A minibinder against a Myxococcales DUF385 protein

The starting design was a helical minibinder of 85 residues, lying mainly with its fourth helix across the strands and helices of a DUF385 domain-containing protein from a Myxococcales bacterium. All structures and outcomes described here were computed, and none was measured.

Target sequence: MIRSRTLSSIDSMNLALVRLLHIPVLHWLASAGLMTISLRGRRSGRSFRFPVGYHDQSDAVIVLVSDAKGRQWWRNFESPWPATLQIRGGARDMIGEVLDPGTAEFARRVGDFFARAAFLPRIFGVEFDPTRGLGQEQMKTLGDTAAAVRFRVVDSSEGGVD

Starting design: SLEEFIISLFTPEDDPDDKKLKKLIAKVVKEVKAGNEEAFKKAFSDFSDYYTEDYGEQFDKQGLEYLKAFLEDLVEKMRRLRRRQ

This is the structural model for those sequences.
């Protein structure tokens, strides 16, 4: 006679644990994920490789830099500079360029990233309301303390419509 | 899996078989699943200290800060779920 399996609360809890871990991990990867960036220093020629948070905005990948004055690697992108972004399913060779603070593009790109990753505004020391976007005070704070780097594909026929 | 994702992000190209790094990451994930806030904080600190030990000023710790914040939320959710009465 085939022994029946008894349904138990342990089996139900284990299934709930699997769902609890999968859903938040998938959401995090889709909205405010981590990737690996690789670049060579413009002056030194040294290779740099480390994880960063990113937001894929379709026409560009955006990386935000907190405490920017104390960090040097993003300055390589003060004019267009190549980097390789390792995002989930593959490596992408892209050109990075720092966005000018106080511009409409900076406000849009940063605001879209904050709207996608609710933990970010507090890391940057600003209040953020997604229905209002970034106000003048938030833009001043971000301009003083942060940087944003916009990465686009190198092939203008695929990504350079403007 | 979460463990494999973190390993893939933090494994250096010049030492792809760093067994200590993998063990530290496995411990972090274990304590997240257990919902144990104190053990998670220690495990993450041990992992973070080990990972950053040799990288110097050219390493950006912001990725570690993002990961920590995300995992702290998971630890709290797991704690609520695993509560024993």
């Amino acid at each position: 006679m085939i022994r029946s399996r008894t349904l138990s609360s342990i089996d139900s809890m284990n299934l709930a644990l699997v769902r609890l871990l999968h859903i938040p991990v998938l959401h995090w990867l889709a909205s405010a994920g981590l990737m690996t960036i690789s670049l060579r220093g413009r002056r030194s020629g040294r290779s740099f490789r480390f994880p960063v948070g990113y937001h894929d905005q379709s026409d560009a990948v955006i990386v935000l830099v907190s405490d920017a004055k104390g960090r040097q690697w993003w300055r390589n992108f003060e004019s267009p500079w190549p980097a390789t972004l390792q995002i989930r399913g593959g490596a992408r060779d892209m050109i990075g360029e720092v966005l000018d603070p106080g511009t409409a593009e900076f406000a849009r790109r940063v605001g879209d990233f904050f709207a996608r990753a609710a933990f970010l505004p507090r890391i940057f020391g600003v209040e953020f309301d997604p229905t209002r976007g970034l106000g003048q005070e938030q833009m001043k704070t971000l301009g003083d303390t942060a940087a944003a780097v916009r990465f686009r594909v190198v092939d203008s026929s695929e990504g350079g419509v403007d | 899996s979460l463990e494999e994702f973190i390993i893939s992000l933090f494994t250096p190209e010049d030492d792809p078989d760093d067994k200590k790094l993998k063990k530290l990451i496995a411990k972090v994930v274990k304590e997240v699943k257990a919902g144990n806030e104190e053990a998670f904080k220690k495990a993450f600190s041990d992992f973070s200290d080990y990972y950053t030990e040799d990288y110097g000023e050219q390493f950006d710790k912001q990725g570690l800060e993002y990961l920590k914040a995300f995992l702290e939320d998971l630890v709290e959710k797991m704690r609520r779920l695993r509560r024993r009465q």

Near the start of that helix, Asp60 and Gln62 made polar contacts. Further along, Tyr66 lay among target Leu34, Phe119, Leu120 and Ile123, and Phe70 against target Pro24, Val25 and Trp28. The first helix added hydrophobic contacts. Residues belong to the binder unless marked as the target's.

The first mutant combined Gln58 to Asn, Phe59 to Leu, Glu65 to His and Leu67 to Glu. The original residues met target Phe48, Phe50, Ser66 (marginally) and Leu34, respectively. Predicted affinity decreased sharply, and no reliable pose emerged. A carboxylate against target Leu34 was a plausible liability, though it was not tested alone.

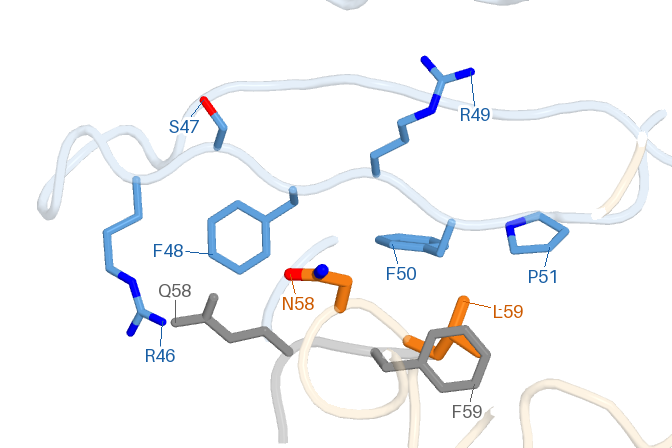
Gln58 to Asn and Phe59 to Leu, overlaid on the earlier pose near target Phe48 and Phe50, with old side chains gray, new ones orange and target residues blue. Dashes in these pictures mark polar contacts in a single prediction; some don't hold up in repeat predictions, and the text doesn't count them.

Next came Gln58 to Tyr, Asp60 to Leu, Glu65 to Leu and Met78 to Ala. Asp60 had formed a salt bridge with target Arg71 and a hydrogen bond with target Trp73, while Met78 covered target Leu17, Leu20 and Leu21. The mutant underperformed badly in silico and could not be placed with confidence. Losing polar and hydrophobic contacts together may have been too much.

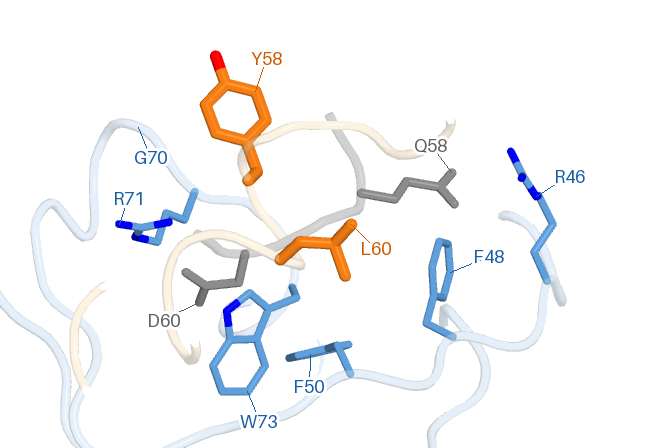
Asp60 to Leu and Gln58 to Tyr near target Phe48, Arg71 and Trp73.

Glu13, which paired with target Arg49, was changed to Asp alongside Phe59 to Leu, Asp60 to Ile and Leu67 to Met. Predicted affinity was lower. The binding mode was uncertain, although shortening one acid and removing another could have disturbed both salt bridges.

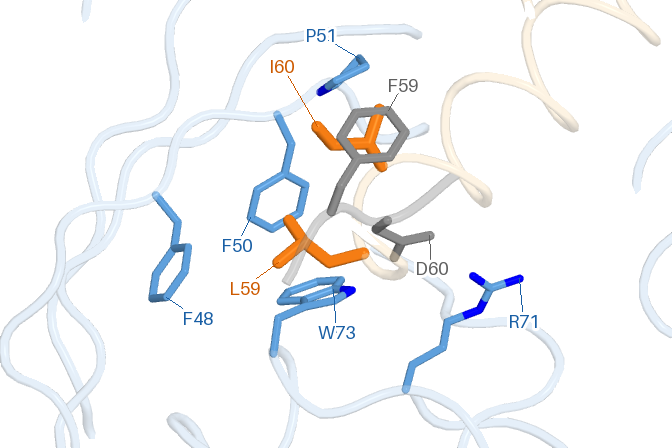
Asp60 to Ile and Phe59 to Leu beside target Phe50, Arg71 and Trp73.

Asp15 to His altered a loop residue with no persistent target contact. Predicted affinity increased, and this became the parent sequence. The histidine made no lasting contact either, so the interface offered no explanation.

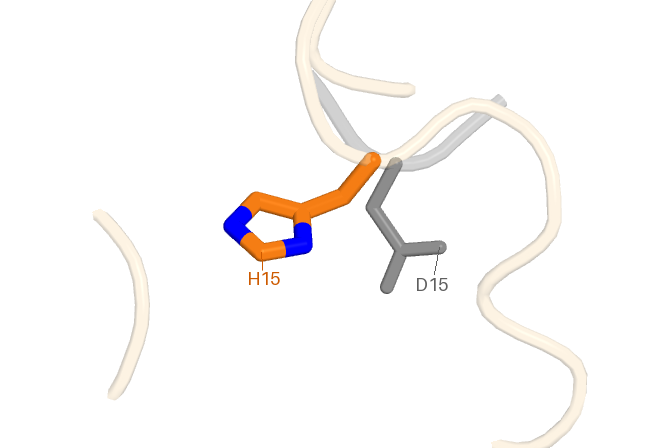
Asp15 to His, with no target residue near enough to draw.

On that background, Phe59 to Ile, Gln62 to Met, Gly63 to Tyr and Arg84 to Trp were combined. Phe59 now only grazed target Phe50, and Arg84 had no regular partner. Gln62 hydrogen-bonded to the backbone of target Leu64 and Ser66, and Gly63 shared a backbone hydrogen bond with target Pro51. The set was predicted to be very damaging, leaving no dependable pose. Where backbones approach so closely, there was probably little room for tyrosine.

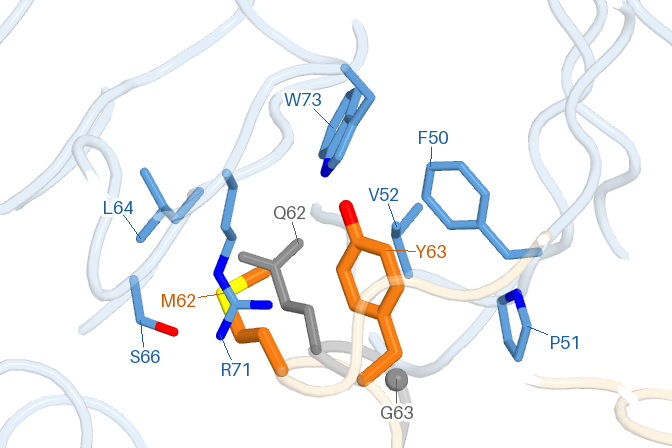
Gln62 to Met and Gly63 to Tyr, overlaid on the earlier pose near target Pro51, Leu64 and Ser66.

Ala69 to Phe was paired with Gln85 to Arg at the unengaged C terminus. Ala69 had nestled against target Phe119 and Ile123, its backbone hydrogen-bonded to target Arg122. A much weaker binder was expected. The pose shifted, and of those partners Phe69 kept only target Phe119, suggesting that the ring pushed the helix out of place.

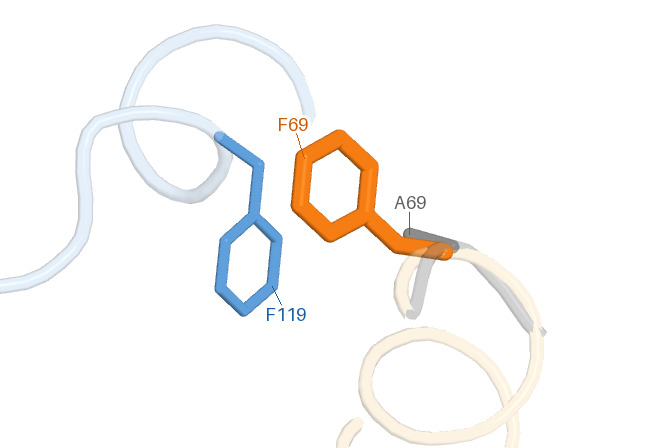
Ala69 to Phe beside target Phe119, with the old binder overlaid on the new pose.

Leu67 to Ile was a lone mutation at the contact with target Leu34. It underperformed in silico. Ile67 kept that contact and reached target Trp28, but the backbone bond between Gly63 and target Pro51 disappeared. The branch near the backbone perhaps changed how the helix sat.

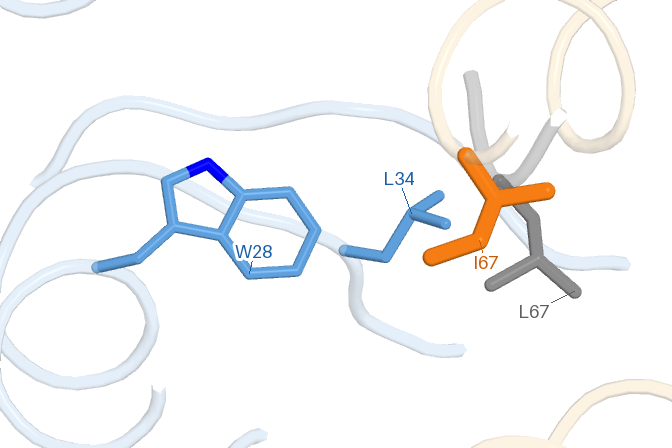
Leu67 to Ile near target Trp28 and Leu34.

Phe59 to Trp enlarged the ring at the edge of target Phe50. Predicted affinity was essentially unchanged, and the parent sequence stayed. Trp59 packed more fully there, but Asp60 lost its bond to target Trp73 and Phe70 its contact with target Val25, possibly cancelling the gain.

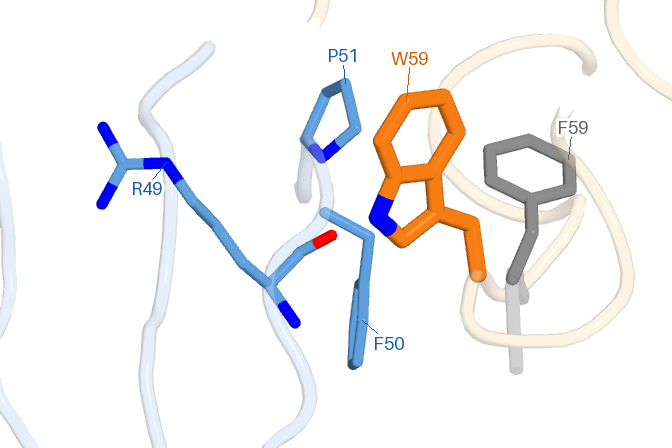
Phe59 to Trp beside target Phe50 and Pro51.

Gln62 to Val and Gly63 to Phe revisited the pair that hydrogen-bonded to the target's backbone. Predicted affinity fell steeply, and no convincing complex formed. Crowding at position 63 was again a likely cause, though the valine could have contributed.

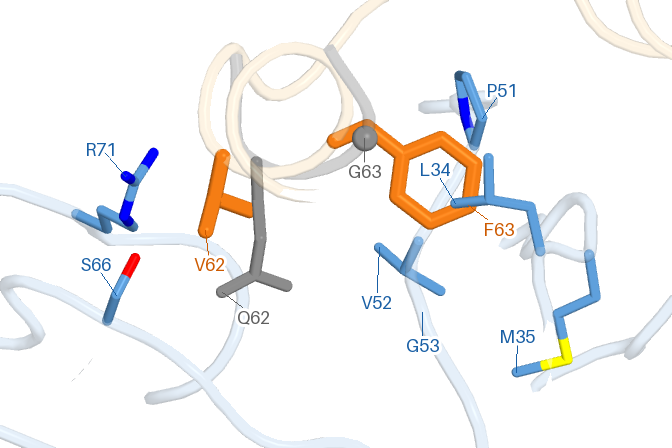
Gln62 to Val and Gly63 to Phe, overlaid on the earlier pose near target Pro51 and Ser66.

Leu9 to Val shortened a side chain resting on target Leu34 and Met35, while Glu72 to Gln neutralized the partner of target Arg122. The pair was predicted to be tolerated, without displacing the parent sequence. Val9 traded target Met35 for Pro51, and Gln72 made no stable contact, so that salt bridge seemed dispensable.

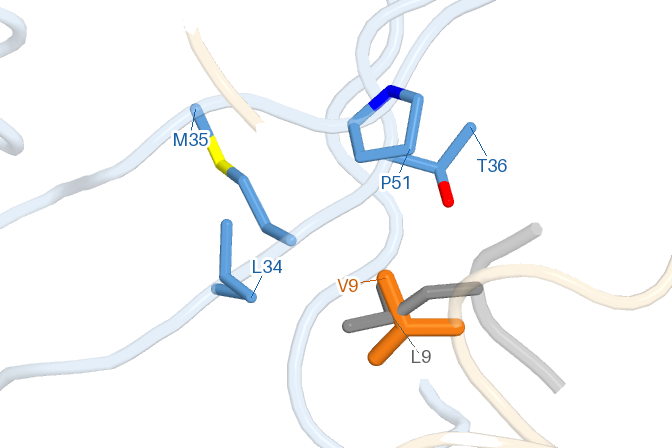
Leu9 to Val near target Leu34, Met35 and Pro51.

Asp60 to Gln and Glu72 to Val replaced the acids paired with target Arg71 and Arg122. Predicted affinity held about level, and neither mutation was kept. Both salt bridges went, leaving Gln60 against target Phe50 alone. Tyr66 gained a hydrogen bond to target Trp28 and contact with target Gly33, which may have compensated.

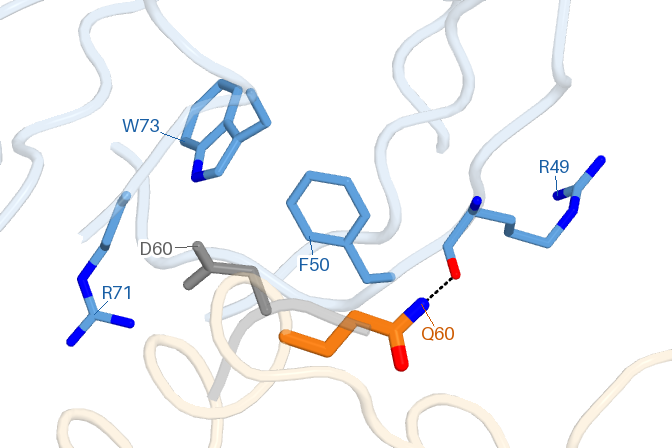
Asp60 to Gln near target Phe50, Arg71 and Trp73.

Gln62 to Asp and Gly63 to Ala changed both backbone-binding residues again. The mutant matched the parent sequence in silico and was not carried forward. In a shifted pose, Asp62 bonded to target Ser66 and Arg71, while Ala63 rested on target Pro51 without the backbone bond. A methyl group apparently could be accommodated where rings could not.

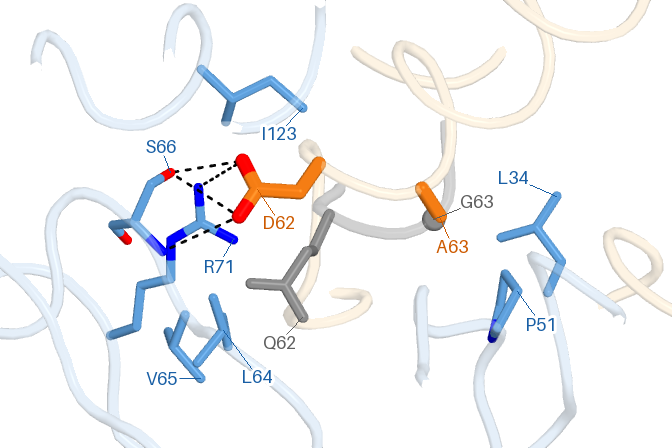
Gln62 to Asp and Gly63 to Ala near target Pro51, Ser66 and Arg71.

Phe5, lying on target Leu29 and Leu34, was changed to Met together with Gln62 to Met, Ala69 to Leu and Gln85 to Arg. Predicted affinity was far lower, with no trustworthy pose. Bulk at position 69 was again a suspect, but the four effects could not be separated.

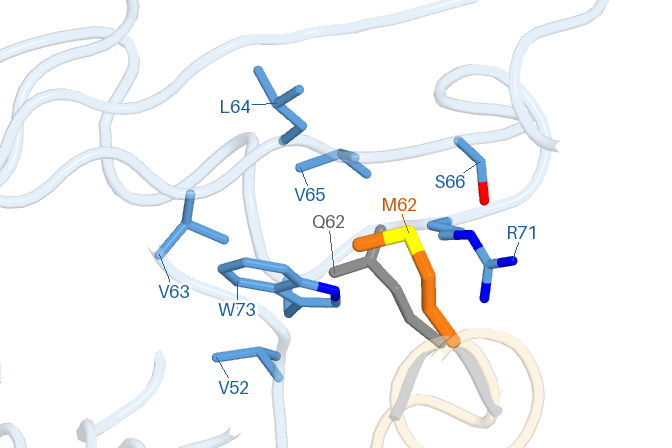
Gln62 to Met, overlaid on the earlier pose near target Leu64, Ser66 and Arg71.

Phe5 to Val came with Gln58 to Val, Phe59 to Leu and Lys61 to Glu, the latter three at sites that only brushed target Phe48, Phe50 and Arg71, respectively. The combination was predicted to be neutral, so the parent sequence stood. Val5 kept target Leu29. Both it and Leu67 lost target Leu34, but Phe10 picked up that contact, perhaps making up the difference.

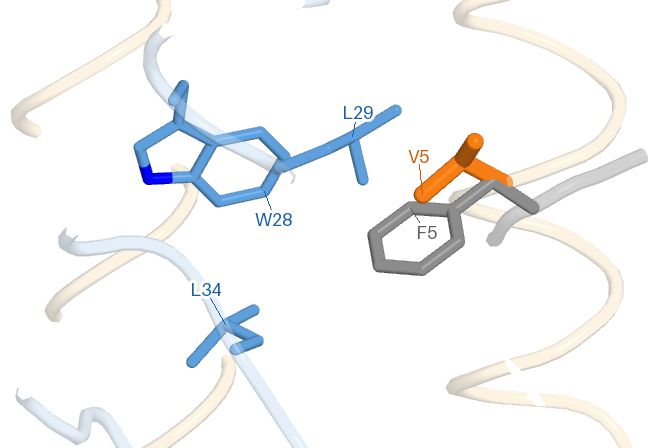
Phe5 to Val near target Trp28, Leu29 and Leu34.

Asp60 to Asn removed the charge facing target Arg71, and Ala69 to Val enlarged the residue against target Phe119 and Ile123. Predicted affinity decreased greatly. Asn60 disengaged, while Val69 kept its packing but lost the backbone bond to target Arg122. Since the mutant carrying Gln60 had been tolerated, crowding by valine seemed likelier than charge loss alone.

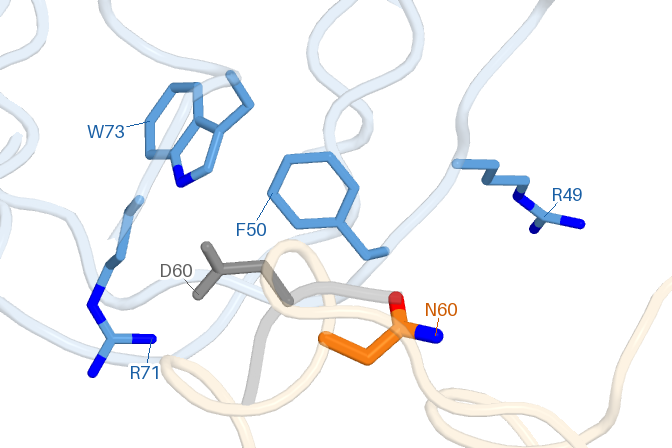
Asp60 to Asn near target Phe50, Arg71 and Trp73.

Leu9 to Ile, at target Leu34 and Met35, was joined by Phe59 to Glu at the fringe of target Phe50. This mutant outperformed the parent sequence in silico and replaced it. Ile9 added target Pro51 to its contacts, Glu59 lay against target Phe50 and Trp73, and Gln62 gained a hydrogen bond to that tryptophan, although Asp60 lost its salt bridge. Better packing at either site could have been responsible.

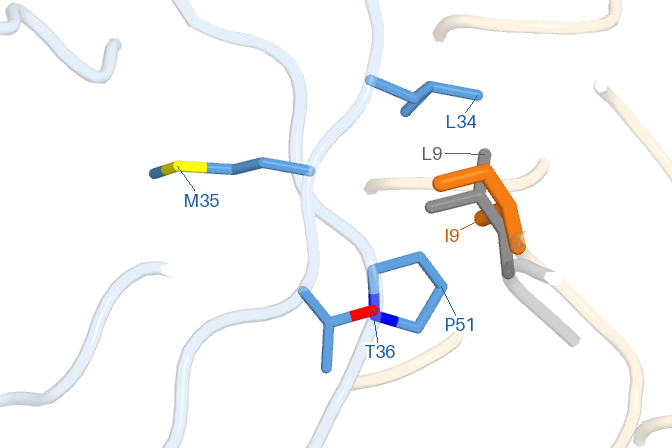
Leu9 to Ile near target Leu34, Met35 and Pro51.

Glu57 to Asn, Gln62 to Gly, Ala69 to Gly and Asp73 to Phe followed. Glu57 had no settled contact, Gln62 now lay against target Arg71 and Trp73, Ala69 still met target Phe119 and Ile123, and Asp73 paired with target Arg122. The set was predicted to be advantageous and was kept. Asn57 remained free, the glycines made only glancing contacts, and Phe73 skimmed target Pro24 and Phe119. Smaller residues may have let the helix settle more comfortably, but no mutation could be credited individually.

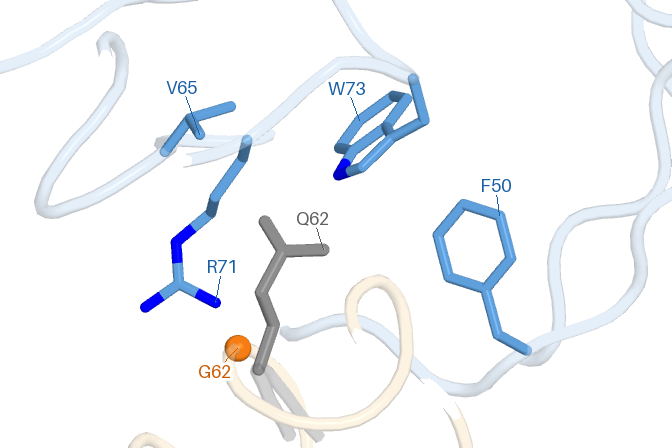
Gln62 to Gly near target Arg71 and Trp73.

That mutant was the best overall, with a confidently modelled interface and much higher predicted affinity than the start. It carried Ile9, His15, Asn57, Glu59, Gly62, Gly69 and Phe73.

Final design: SLEEFIISIFTPEDHPDDKKLKKLIAKVVKEVKAGNEEAFKKAFSDFSDYYTEDYGNQEDKGGLEYLKGFLEFLVEKMRRLRRRQ

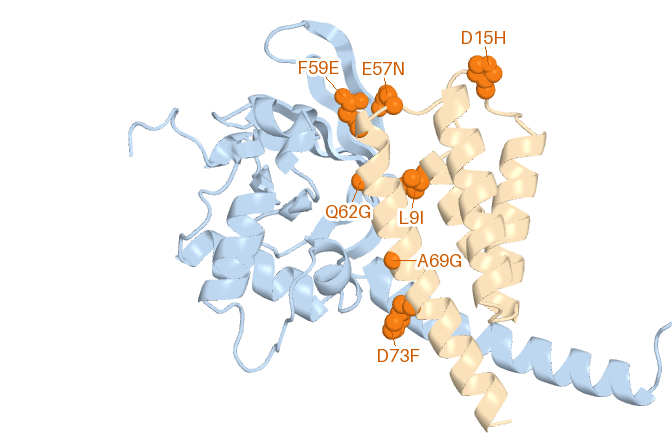
The final complex, with the target pale blue, the binder pale orange and side chains that differ from the start as orange spheres.

The predictions favor a broad hydrophobic face. Its centre was the aromatic pair Tyr66 and Phe70, against target Trp28 and Phe119, with Leu74 and Met78 extending it to target Leu21. These residues were unchanged, and only Met78 was ever varied. Around target Leu34, the models favor leucine at 67 and hydrophobic residues at 5, 9 and 10, with some latitude in size at 5 and 9.

At the edges, Glu13, Glu65 and Glu72 met target Arg49, Arg71 and Arg122, though the last pairing seemed optional. Position 59 needed no aromatic ring, and 62 accepted glutamine, aspartate or glycine. Above all, the predictions favor glycine or alanine at 63 and 69. Larger residues there, like nonpolar replacements at 60 or Met and Val at 62, appeared only in mutants expected to bind more weakly, always alongside other mutations.